# Side-chain swaps in a minibinder against acetyl xylan esterase A

The target was acetyl xylan esterase A from Lentisphaera araneosa, or possibly one domain of it. The binder was a 74-residue miniprotein.

Target sequence: MSVSVIAEDKTDKPVHLFVLSGQSNMARMNPKTGFIPEAENLFKDEKIVYIKKSMGSQYIHRWLPEWDEIAKSKGLEENHRKKILRDGKVLYYQPILDQYKELLKKYPKPASVTFCWMQGESDAQGRVSVAYKDSLKLLISNFRRDLKRPDMNVVIGRIADYALDKKECVKIRRVQIEIANEDPHGAWVDTDDLNNIEVNGVLKNDIHYSKKGYVVLGQRFARQAHALITGKEPAKDGRP

Starting binder sequence: MKVDKTEELTDKELEILKEMLEINKEERGSTELIFSYGDLKREAGEFSEEDLDLDSIIYKAVLEGDEIFIERIN

Structure prediction before any mutation:
């Protein structure tokens, strides 16, 4: 009787790098409560690293220097575009690139890069939804180019159902699903069960989520990303 | 809570501002936040098409312990 011991090839563990970005519902999502524990459970012996860059109430143009050109091409009026742009500064793109470069010094060949995006409420509120699809698609493309990761995954959070009586909110929600489904490395996360907040003894669909809702948001980002990274089908209902 | 020039903010807006300041402290290590009134309206879910000009009203808020100090800086 022979006993075979399969020799384990000791190699550097795969590193999975996440870019967590967006507005208030990303800012309010503490990665340590749901995202990181879930990612560590799913990836087991593999390393999780992340960049988080978020700021409440920000329009997508704060990540996207090309926004005004897109908005103009969609017929948005000049005075309206100027009010959205205000100082015109792009604030949240280059800092992500800079942090990525720093992480590459420690982890020069990440096994995966995933962009997790939770943003769109401001663009609905500012009535610029007509520009949103092309803007988010270009932002994803810009990151794939500048991170030199044409295989970058994207997981898009669908903004919650706090304003379904507003056509701008409905449009952004539809666009988010379209982008995720049309991208071969795309998935999305539903949030309509995360924003039920008690107000005067009555549950309301709020623009922000419950504390438990942010834990689940992080878990869903991790689960959809894991499916994309491992070549499995992401949950089609955004509720993995 | 010490509030200057905030008699125009609703109770919800003040609650949201406190949350914005706590997040800012947690993520950026700063007790100071510069934001527009439009930012606050959007965070509170109160922003409408009539509010685009509120982004021209710029506040600075400071969180000291549980107290909030706010002033318009433009």
């Amino acid at each position: 009787m022979s006993v075979s011991v399969i020799a384990e090839d000791k190699t550097d563990k795969p590193v999975h790098l996440f870019v967590l970005s967006g507005q208030s519902n990303m800012a309010r999502m503490n990665p340590k409560t749901g995202f990181i524990p879930e990612a560590e459970n799913l990836f087991k012996d593999e390393k999780i690293v992340y960049i988080k860059k978020s700021m409440g109430s920000q329009y997508i143009h704060r990540w996207l220097p090309e926004w005004d050109e897109i908005a103009k091409s969609k017929g948005l009026e000049e005075n309206h575009r100027k009010k959205i742009l205000r100082d015109g500064k792009v604030l949240y793109y280059q800092p992500i690139l800079d942090q990525y470069k720093e992480l590459l010094k420690k982890y020069p060949k990440p096994a995966s890069v995933t962009f997790c995006w939770m943003q769109g409420e401001s663009d609905a509120q500012g009535r610029v939804s007509v520009a949103y699809k092309d803007s988010l698609k270009l932002l994803i493309s810009n990151f794939r180019r500048d991170l030199k990761r044409p295989d970058m995954n994207v997981v898009i959070g669908r903004i919650a159902d706090y304003a379904l009586d507003k056509k701008e909110c409905v449009k952004i929600r539809r666009v988010q699903i379209e982008i995720a489904n049309e991208d071969p490395h795309g998935a999305w996360v539903d949030t309509d069960d995360l924003n039920n907040i008690e107000v005067n003894g009555v549950l309301k669909n709020d623009i922000h989520y419950s504390k438990k809702g942010y834990v689940v948001l992080g878990q869903r980002f991790a689960r959809q990303a894991h499916a994309l990274i491992t070549g499995k089908e992401p949950a089609k209902d955004g509720r993995p | 809570m010490k509030v200057d020039k905030t008699e125009e903010l609703t109770d919800k807006e003040l609650e949201i501002l406190k949350e914005m300041l706590e997040i800012n402290k947690e993520e950026r290590g700063s007790t100071e936040l510069i934001f527009s009134y439009g930012d606050l309206k959007r965070e509170a879910g109160e922003f409408s098409e009539e509010d685009l000009d509120l982004d021209s009203i710029i506040y600075k808020a400071v969180l000291e312990g549980d107290e909030i100090f706010i002033e318009r800086i433009n």

The site centred on the target's strand and loop from K52 to Y59, with S122, Q125 and H208 nearby and the basic residues R28, K83, R86 and R127 around it. Binder helix 2 lay by target R28 and the strand, helix 3 met the loop, and helix 4 faced H80, K83 and R86.

All structures and outcomes described here were computed, and none was measured in an experiment. Each design was made from, and compared with, the best one so far, called the current lead. Swaps always refer to binder residues.

## 1. L52S

Binder L52, in helix 4, rested against target H80 and K83. With L52S, the design scored far below the starting binder, which remained the current lead. The model could no longer place the binder reliably. Serine probably offered too little nonpolar surface to cover this part of the target helix.

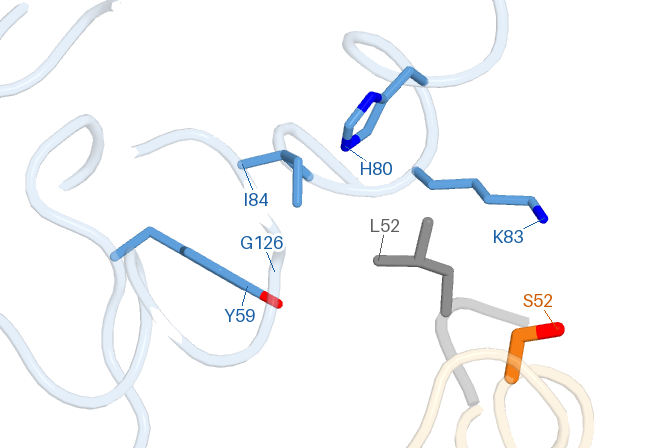
L52S near target H80, K83 and I84, with the old side chain in gray, the new one in orange and target residues in blue. The close-ups each come from a single predicted structure, whose polar contacts are dashed; some don't hold up in repeat predictions, and the text doesn't count them.

## 2. S48K

S48, in a binder loop, only grazed target Q125. The swap to lysine was predicted to be very harmful and was dropped. No dependable binding geometry emerged. Added positive charge may be unwelcome at so basic a site, but the slight original contact does not explain the loss.

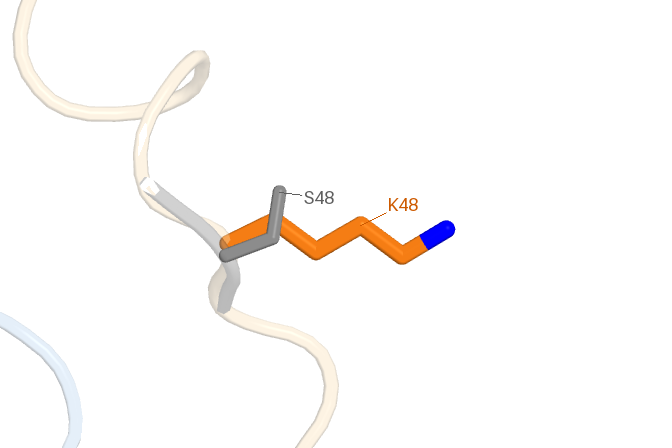
S48K, with no target residue close enough to be drawn.

## 3. E19N

Binder E19, in helix 2, lay along target R28 and formed a salt bridge with it. By the model, E19N was much less likely to bind, and it was set aside. Its placement was uncertain. Asparagine is short, polar and neutral, so it may have offered the arginine neither an opposite charge nor a useful packing surface.

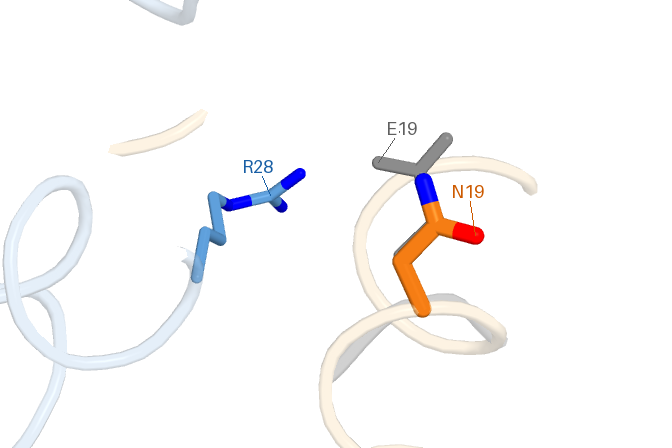
E19N beside target R28, overlaid on the earlier pose.

## 4. D55E

D55, in binder helix 4, touched target R86. The modelled interface improved with D55E, and this design became the current lead. E55 hydrogen-bonded to target Y59 and lay against Y59 and K83. Binder R42 also gained a hydrogen bond to target S122, while binder E43 lost contact with G56. The extra methylene apparently let the same negative charge reach the tyrosine hydroxyl.

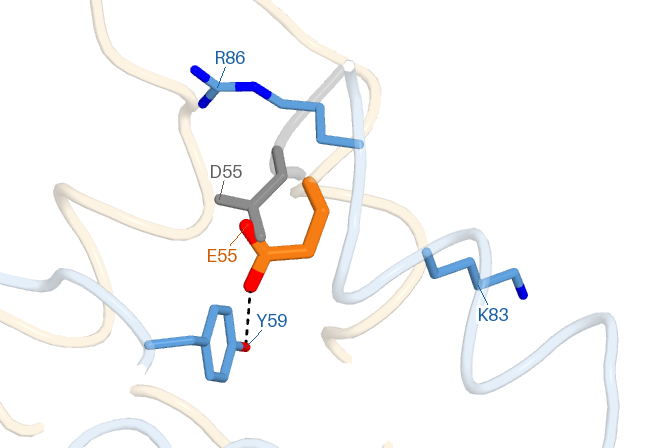
D55E among target Y59, K83 and R86.

## 5. D39Y

Binder D39, in helix 3, sat against target S57, hydrogen-bonded to it through its own backbone, and formed a salt bridge with R86. D39Y was expected to be a far weaker binder and was not kept. The model found no trustworthy arrangement for the complex. A bulky tyrosine may have crowded the target loop, in addition to removing the charge pair.

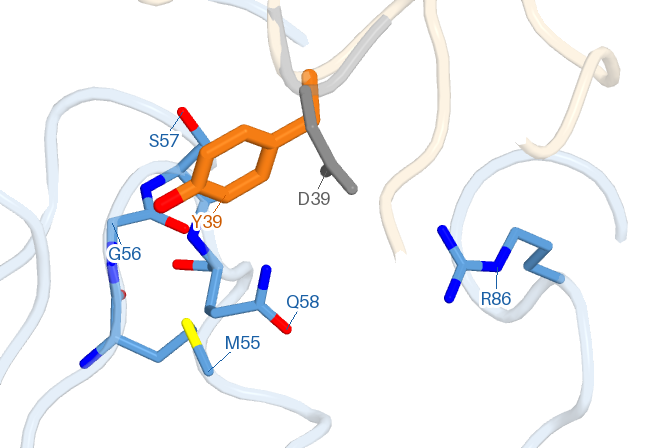
D39Y near target S57, Q58 and R86, overlaid on the earlier pose.

## 6. E19L

In the current lead, binder E19 still formed its salt bridge with target R28. Leucine here was predicted to be harmless, but brought no clear gain and was not carried forward. L19 lay against the arginine. Nonpolar contact could apparently stand in for the charge pair, which asparagine had failed to do, although that swap was tested on an earlier lead.

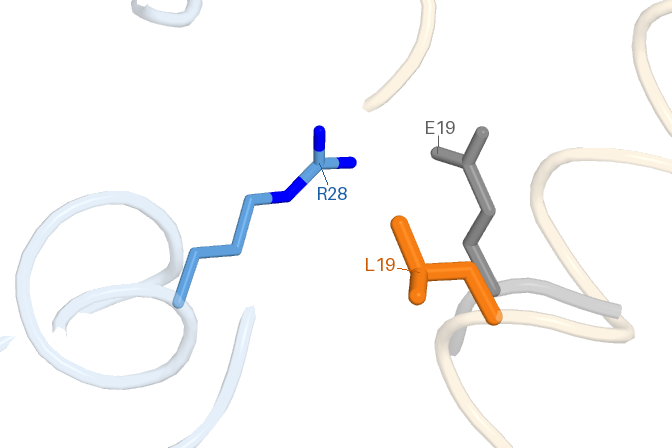
E19L beside target R28.

## 7. R28L+R42Q+E49I

Binder R28 touched target M55 and hydrogen-bonded to the S54 backbone. Binder R42 made hydrogen bonds with target S57, Y59, S122 and Q125, and binder E49 rested on target R127. Replacing all three gave a design that scored far below the current lead and was discarded. It could not be docked with any certainty. Loss of the R42 network was a plausible cause, but the swaps could not be judged separately.

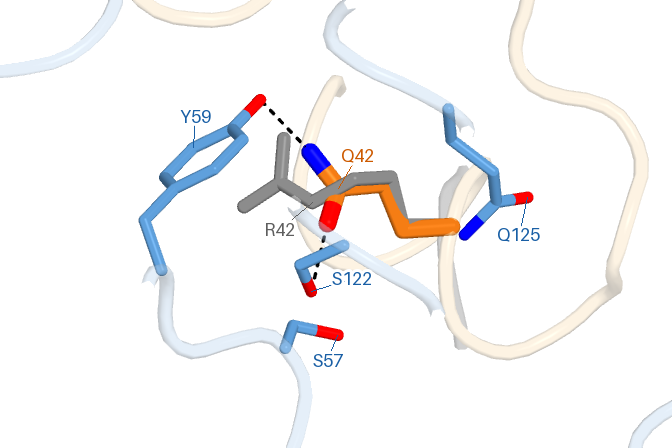
R42Q, one of the three swaps, among target S57, Y59, S122 and Q125.

## 8. S36D

S36, in binder strand 1, made only glancing contact with target R86. The modelled interface deteriorated sharply with aspartate, so serine stayed.

D36 did form a salt bridge with R86, and binder K12 gained one with target D206. However, R86 now lay close to the like-charged binder R42, which lost its hydrogen bond to S122, and binder E55 lost its hold on Y59. The new charge pairs seem to have cost more valuable central contacts.

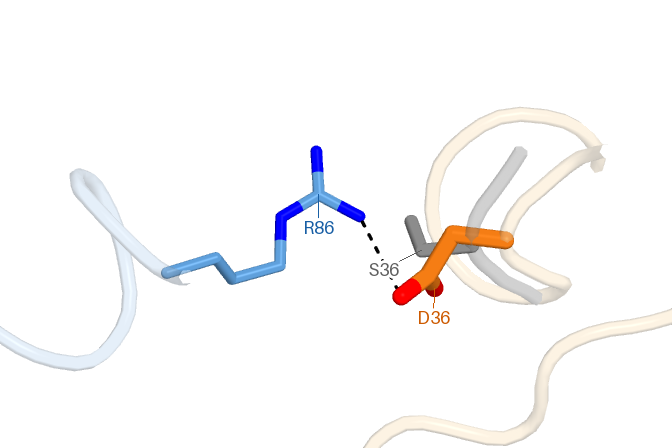
S36D beside target R86.

## 9. R42D

Binder R42, in helix 3, reached among target Y59, S122 and Q125, and hydrogen-bonded to these and to the S57 backbone. R42D alone made binding much less likely, by the model, and was rejected. No reliable complex was predicted. Aspartate lacks both the reach and the hydrogen-bond donors of arginine, which probably mattered more than its charge match to the basic surroundings.

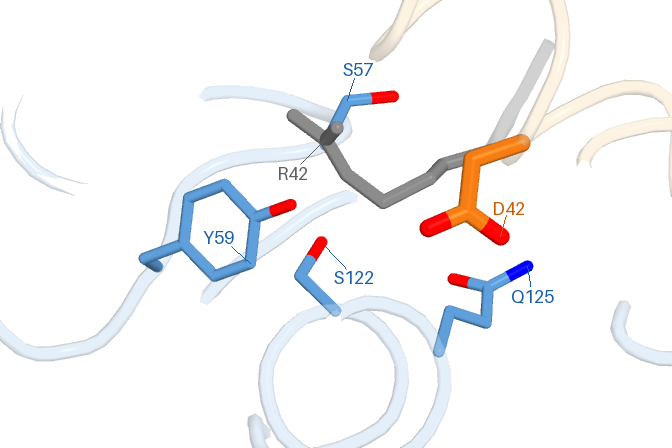
R42D among target S57, Y59, S122 and Q125, overlaid on the earlier pose.

## 10. S36Q

Binder S36, at the fringe of target R86, was next changed to glutamine. The result scored far below the current lead and was not retained. The binder's position became doubtful. Together with S36D, this suggested that larger polar side chains disturb the arrangement around R86, though the contacts did not show how glutamine did so.

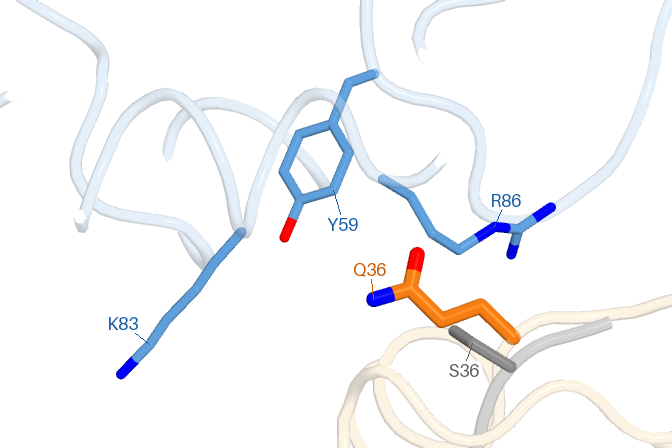
S36Q near target Y59, K83 and R86, overlaid on the earlier pose.

## 11. M20F

M20, in binder helix 2, had no persistent contact with the target. M20F was expected to be a stronger binder and took over as the current lead.

F20 settled against target M55 and G56. Binder I23 shifted its contact from target R28 to M55, and binder E27 gained hydrogen bonds involving the backbone at target K53 and S54. The rigid ring probably covered a poorly used nonpolar patch and helped seat the helix along the strand.

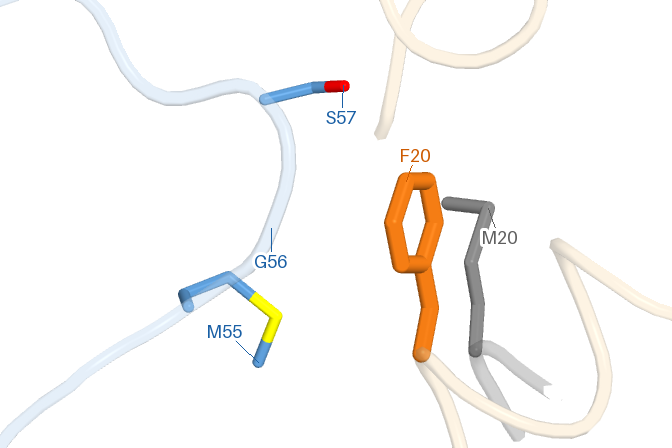
M20F near target M55, G56 and S57.

## 12. T6A+R28M+F35V

Binder T6, in helix 1, made no lasting target contact. Binder R28 by now only brushed target L91 and Y92, and binder F35, in strand 1, skimmed R86. The combination was predicted to be helpful, and all three swaps entered the current lead.

M28 nestled against target Y92 and P95, while A6 stayed clear of the target and V35 remained marginal. Methionine should suit those ring surfaces better than a charged arginine, but no design isolated its contribution.

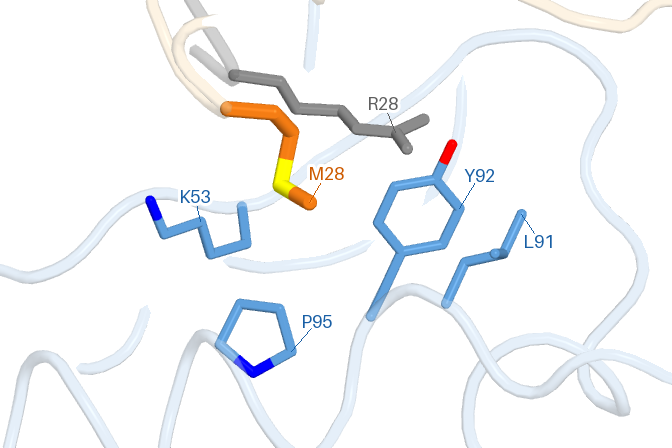
R28M, one of the three swaps, near target L91, Y92 and P95.

## 13. M28N+S36P+E49D

Binder M28 lay against target Y92 and P95, S36 against R86, and E49 against R127. With all three replaced, the design scored below the current lead, which was kept.

N28 hydrogen-bonded to target K53, P36 still touched R86, and D49 formed a salt bridge with R127. Binder D39 and E55 gained polar contacts with target Q58 and R86, respectively, but binder N24 parted from M55 and L52 from H80. The polar gains may not have repaid the lost packing, though no single swap could be blamed.

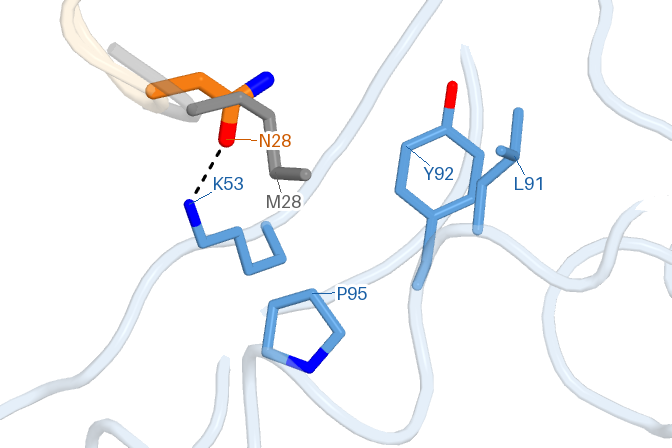
M28N, one of the three swaps, near target K53, Y92 and P95.

## 14. I23V+D39H+I58A

Binder I23 touched target A27 and M55, D39 engaged S57 and R86, and I58, in strand 2, leaned on R86. The three swaps together scored about level with the current lead and were not adopted.

V23 and A58 kept the same partners. H39 gave up the salt bridge but hydrogen-bonded to the target G56 backbone and touched S57 and Q58. Binder E19 and S36 lost contact with target R28 and R86, respectively. Histidine, smaller than tyrosine, may have fitted the loop well enough to offset these losses.

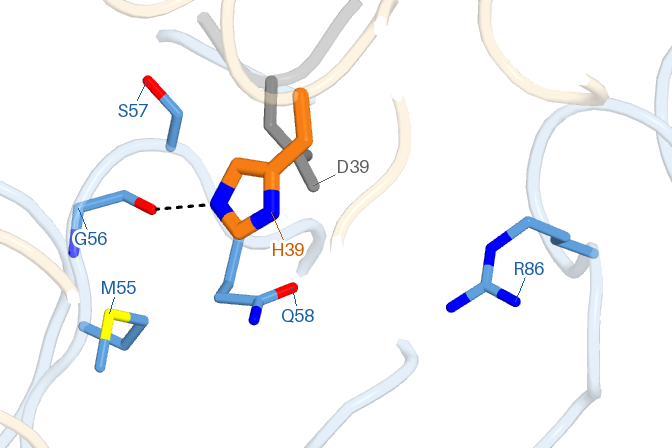
D39H, one of the three swaps, near target G56, S57, Q58 and R86.

## 15. E19K+F20S+L52M

Binder E19 paired with target R28, F20 covered M55 and G56, and L52 met H80 and K83. The triple variant was expected to be a much weaker binder and went no further. The model settled on no credible binding mode. Lysine facing arginine and removal of the aromatic ring were both plausible causes, and the effect of M52 was unresolved.

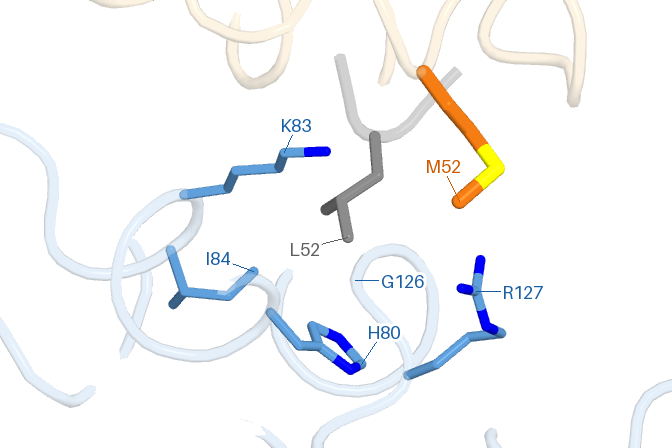
L52M, one of the three swaps, near target H80, K83 and R127, overlaid on the earlier pose.

## 16. L52T

Binder L52, still against target H80 and K83, was changed to threonine. The model rated binding about as likely as before, and leucine was retained. T52 lost H80 but kept K83 and hydrogen-bonded to target R127. Its methyl group may preserve packing that serine could not, although the stronger lead might also have been more forgiving.

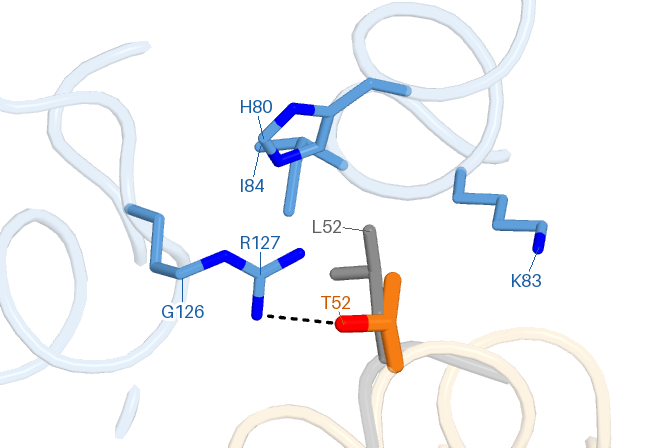
L52T near target H80, K83 and R127.

## 17. E55A

Binder E55 lay against target Y59 and hydrogen-bonded to it. Trimming it to alanine was predicted to be severely harmful, and glutamate stayed. A55 made only faint contact with target K83 and R86. Binder R42 also lost S122, and binder E49 lost R127. As with D55E and S36D, the R42 bond to S122 came and went with the E55 bond to Y59, suggesting that the two support each other.

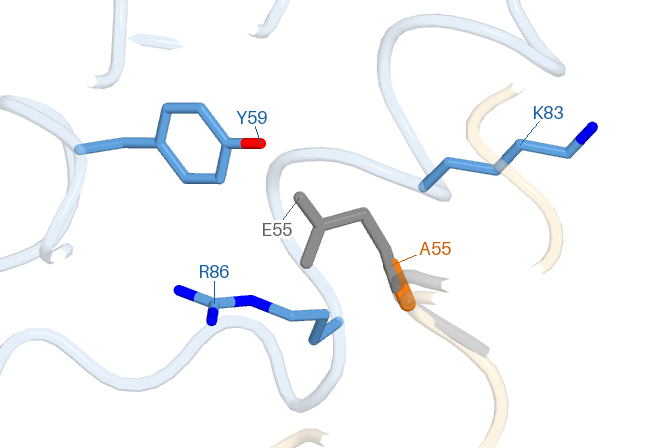
E55A among target Y59, K83 and R86.

## What the predictions favored

The best design was design 12, which carried T6A+M20F+R28M+F35V+D55E. It scored far above the starting binder, and its interface was predicted with confidence.

Final binder sequence: MKVDKAEELTDKELEILKEFLEINKEEMGSTELIVSYGDLKREAGEFSEEDLDLESIIYKAVLEGDEIFIERIN

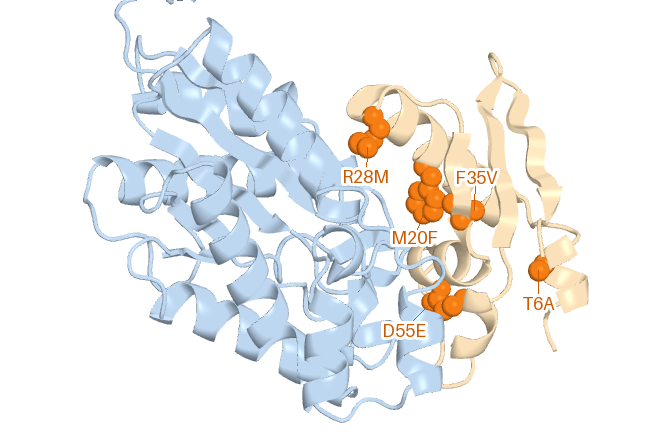
The final complex, with the target in pale blue, the binder in pale orange and side chains that differ from the start as orange spheres.

The predictions favored a polar core, with arginine at binder position 42 reaching target S57, Y59, S122 and Q125, and glutamate at 55 holding Y59. Binder E43 bonded to target S24, R28, S57 and H208, E27 to the K52–S54 strand, and D53 to K83, but these three were never varied.

Around that core, the model preferred nonpolar cover: phenylalanine at binder position 20 over target M55 and G56 and, less certainly, methionine at 28 against Y92 and P95. Position 19 accepted glutamate or leucine, 52 leucine or threonine, and 39 aspartate or, alongside other swaps, histidine.

The changes to avoid, by these predictions, were shortening binder residues 42 or 55, or introducing asparagine at 19, serine at 52, tyrosine at 39, lysine at 48, or aspartate or glutamine at 36. Although the site was rich in basic residues, extra salt bridges did not improve designs that also lost central hydrogen bonds or nonpolar packing.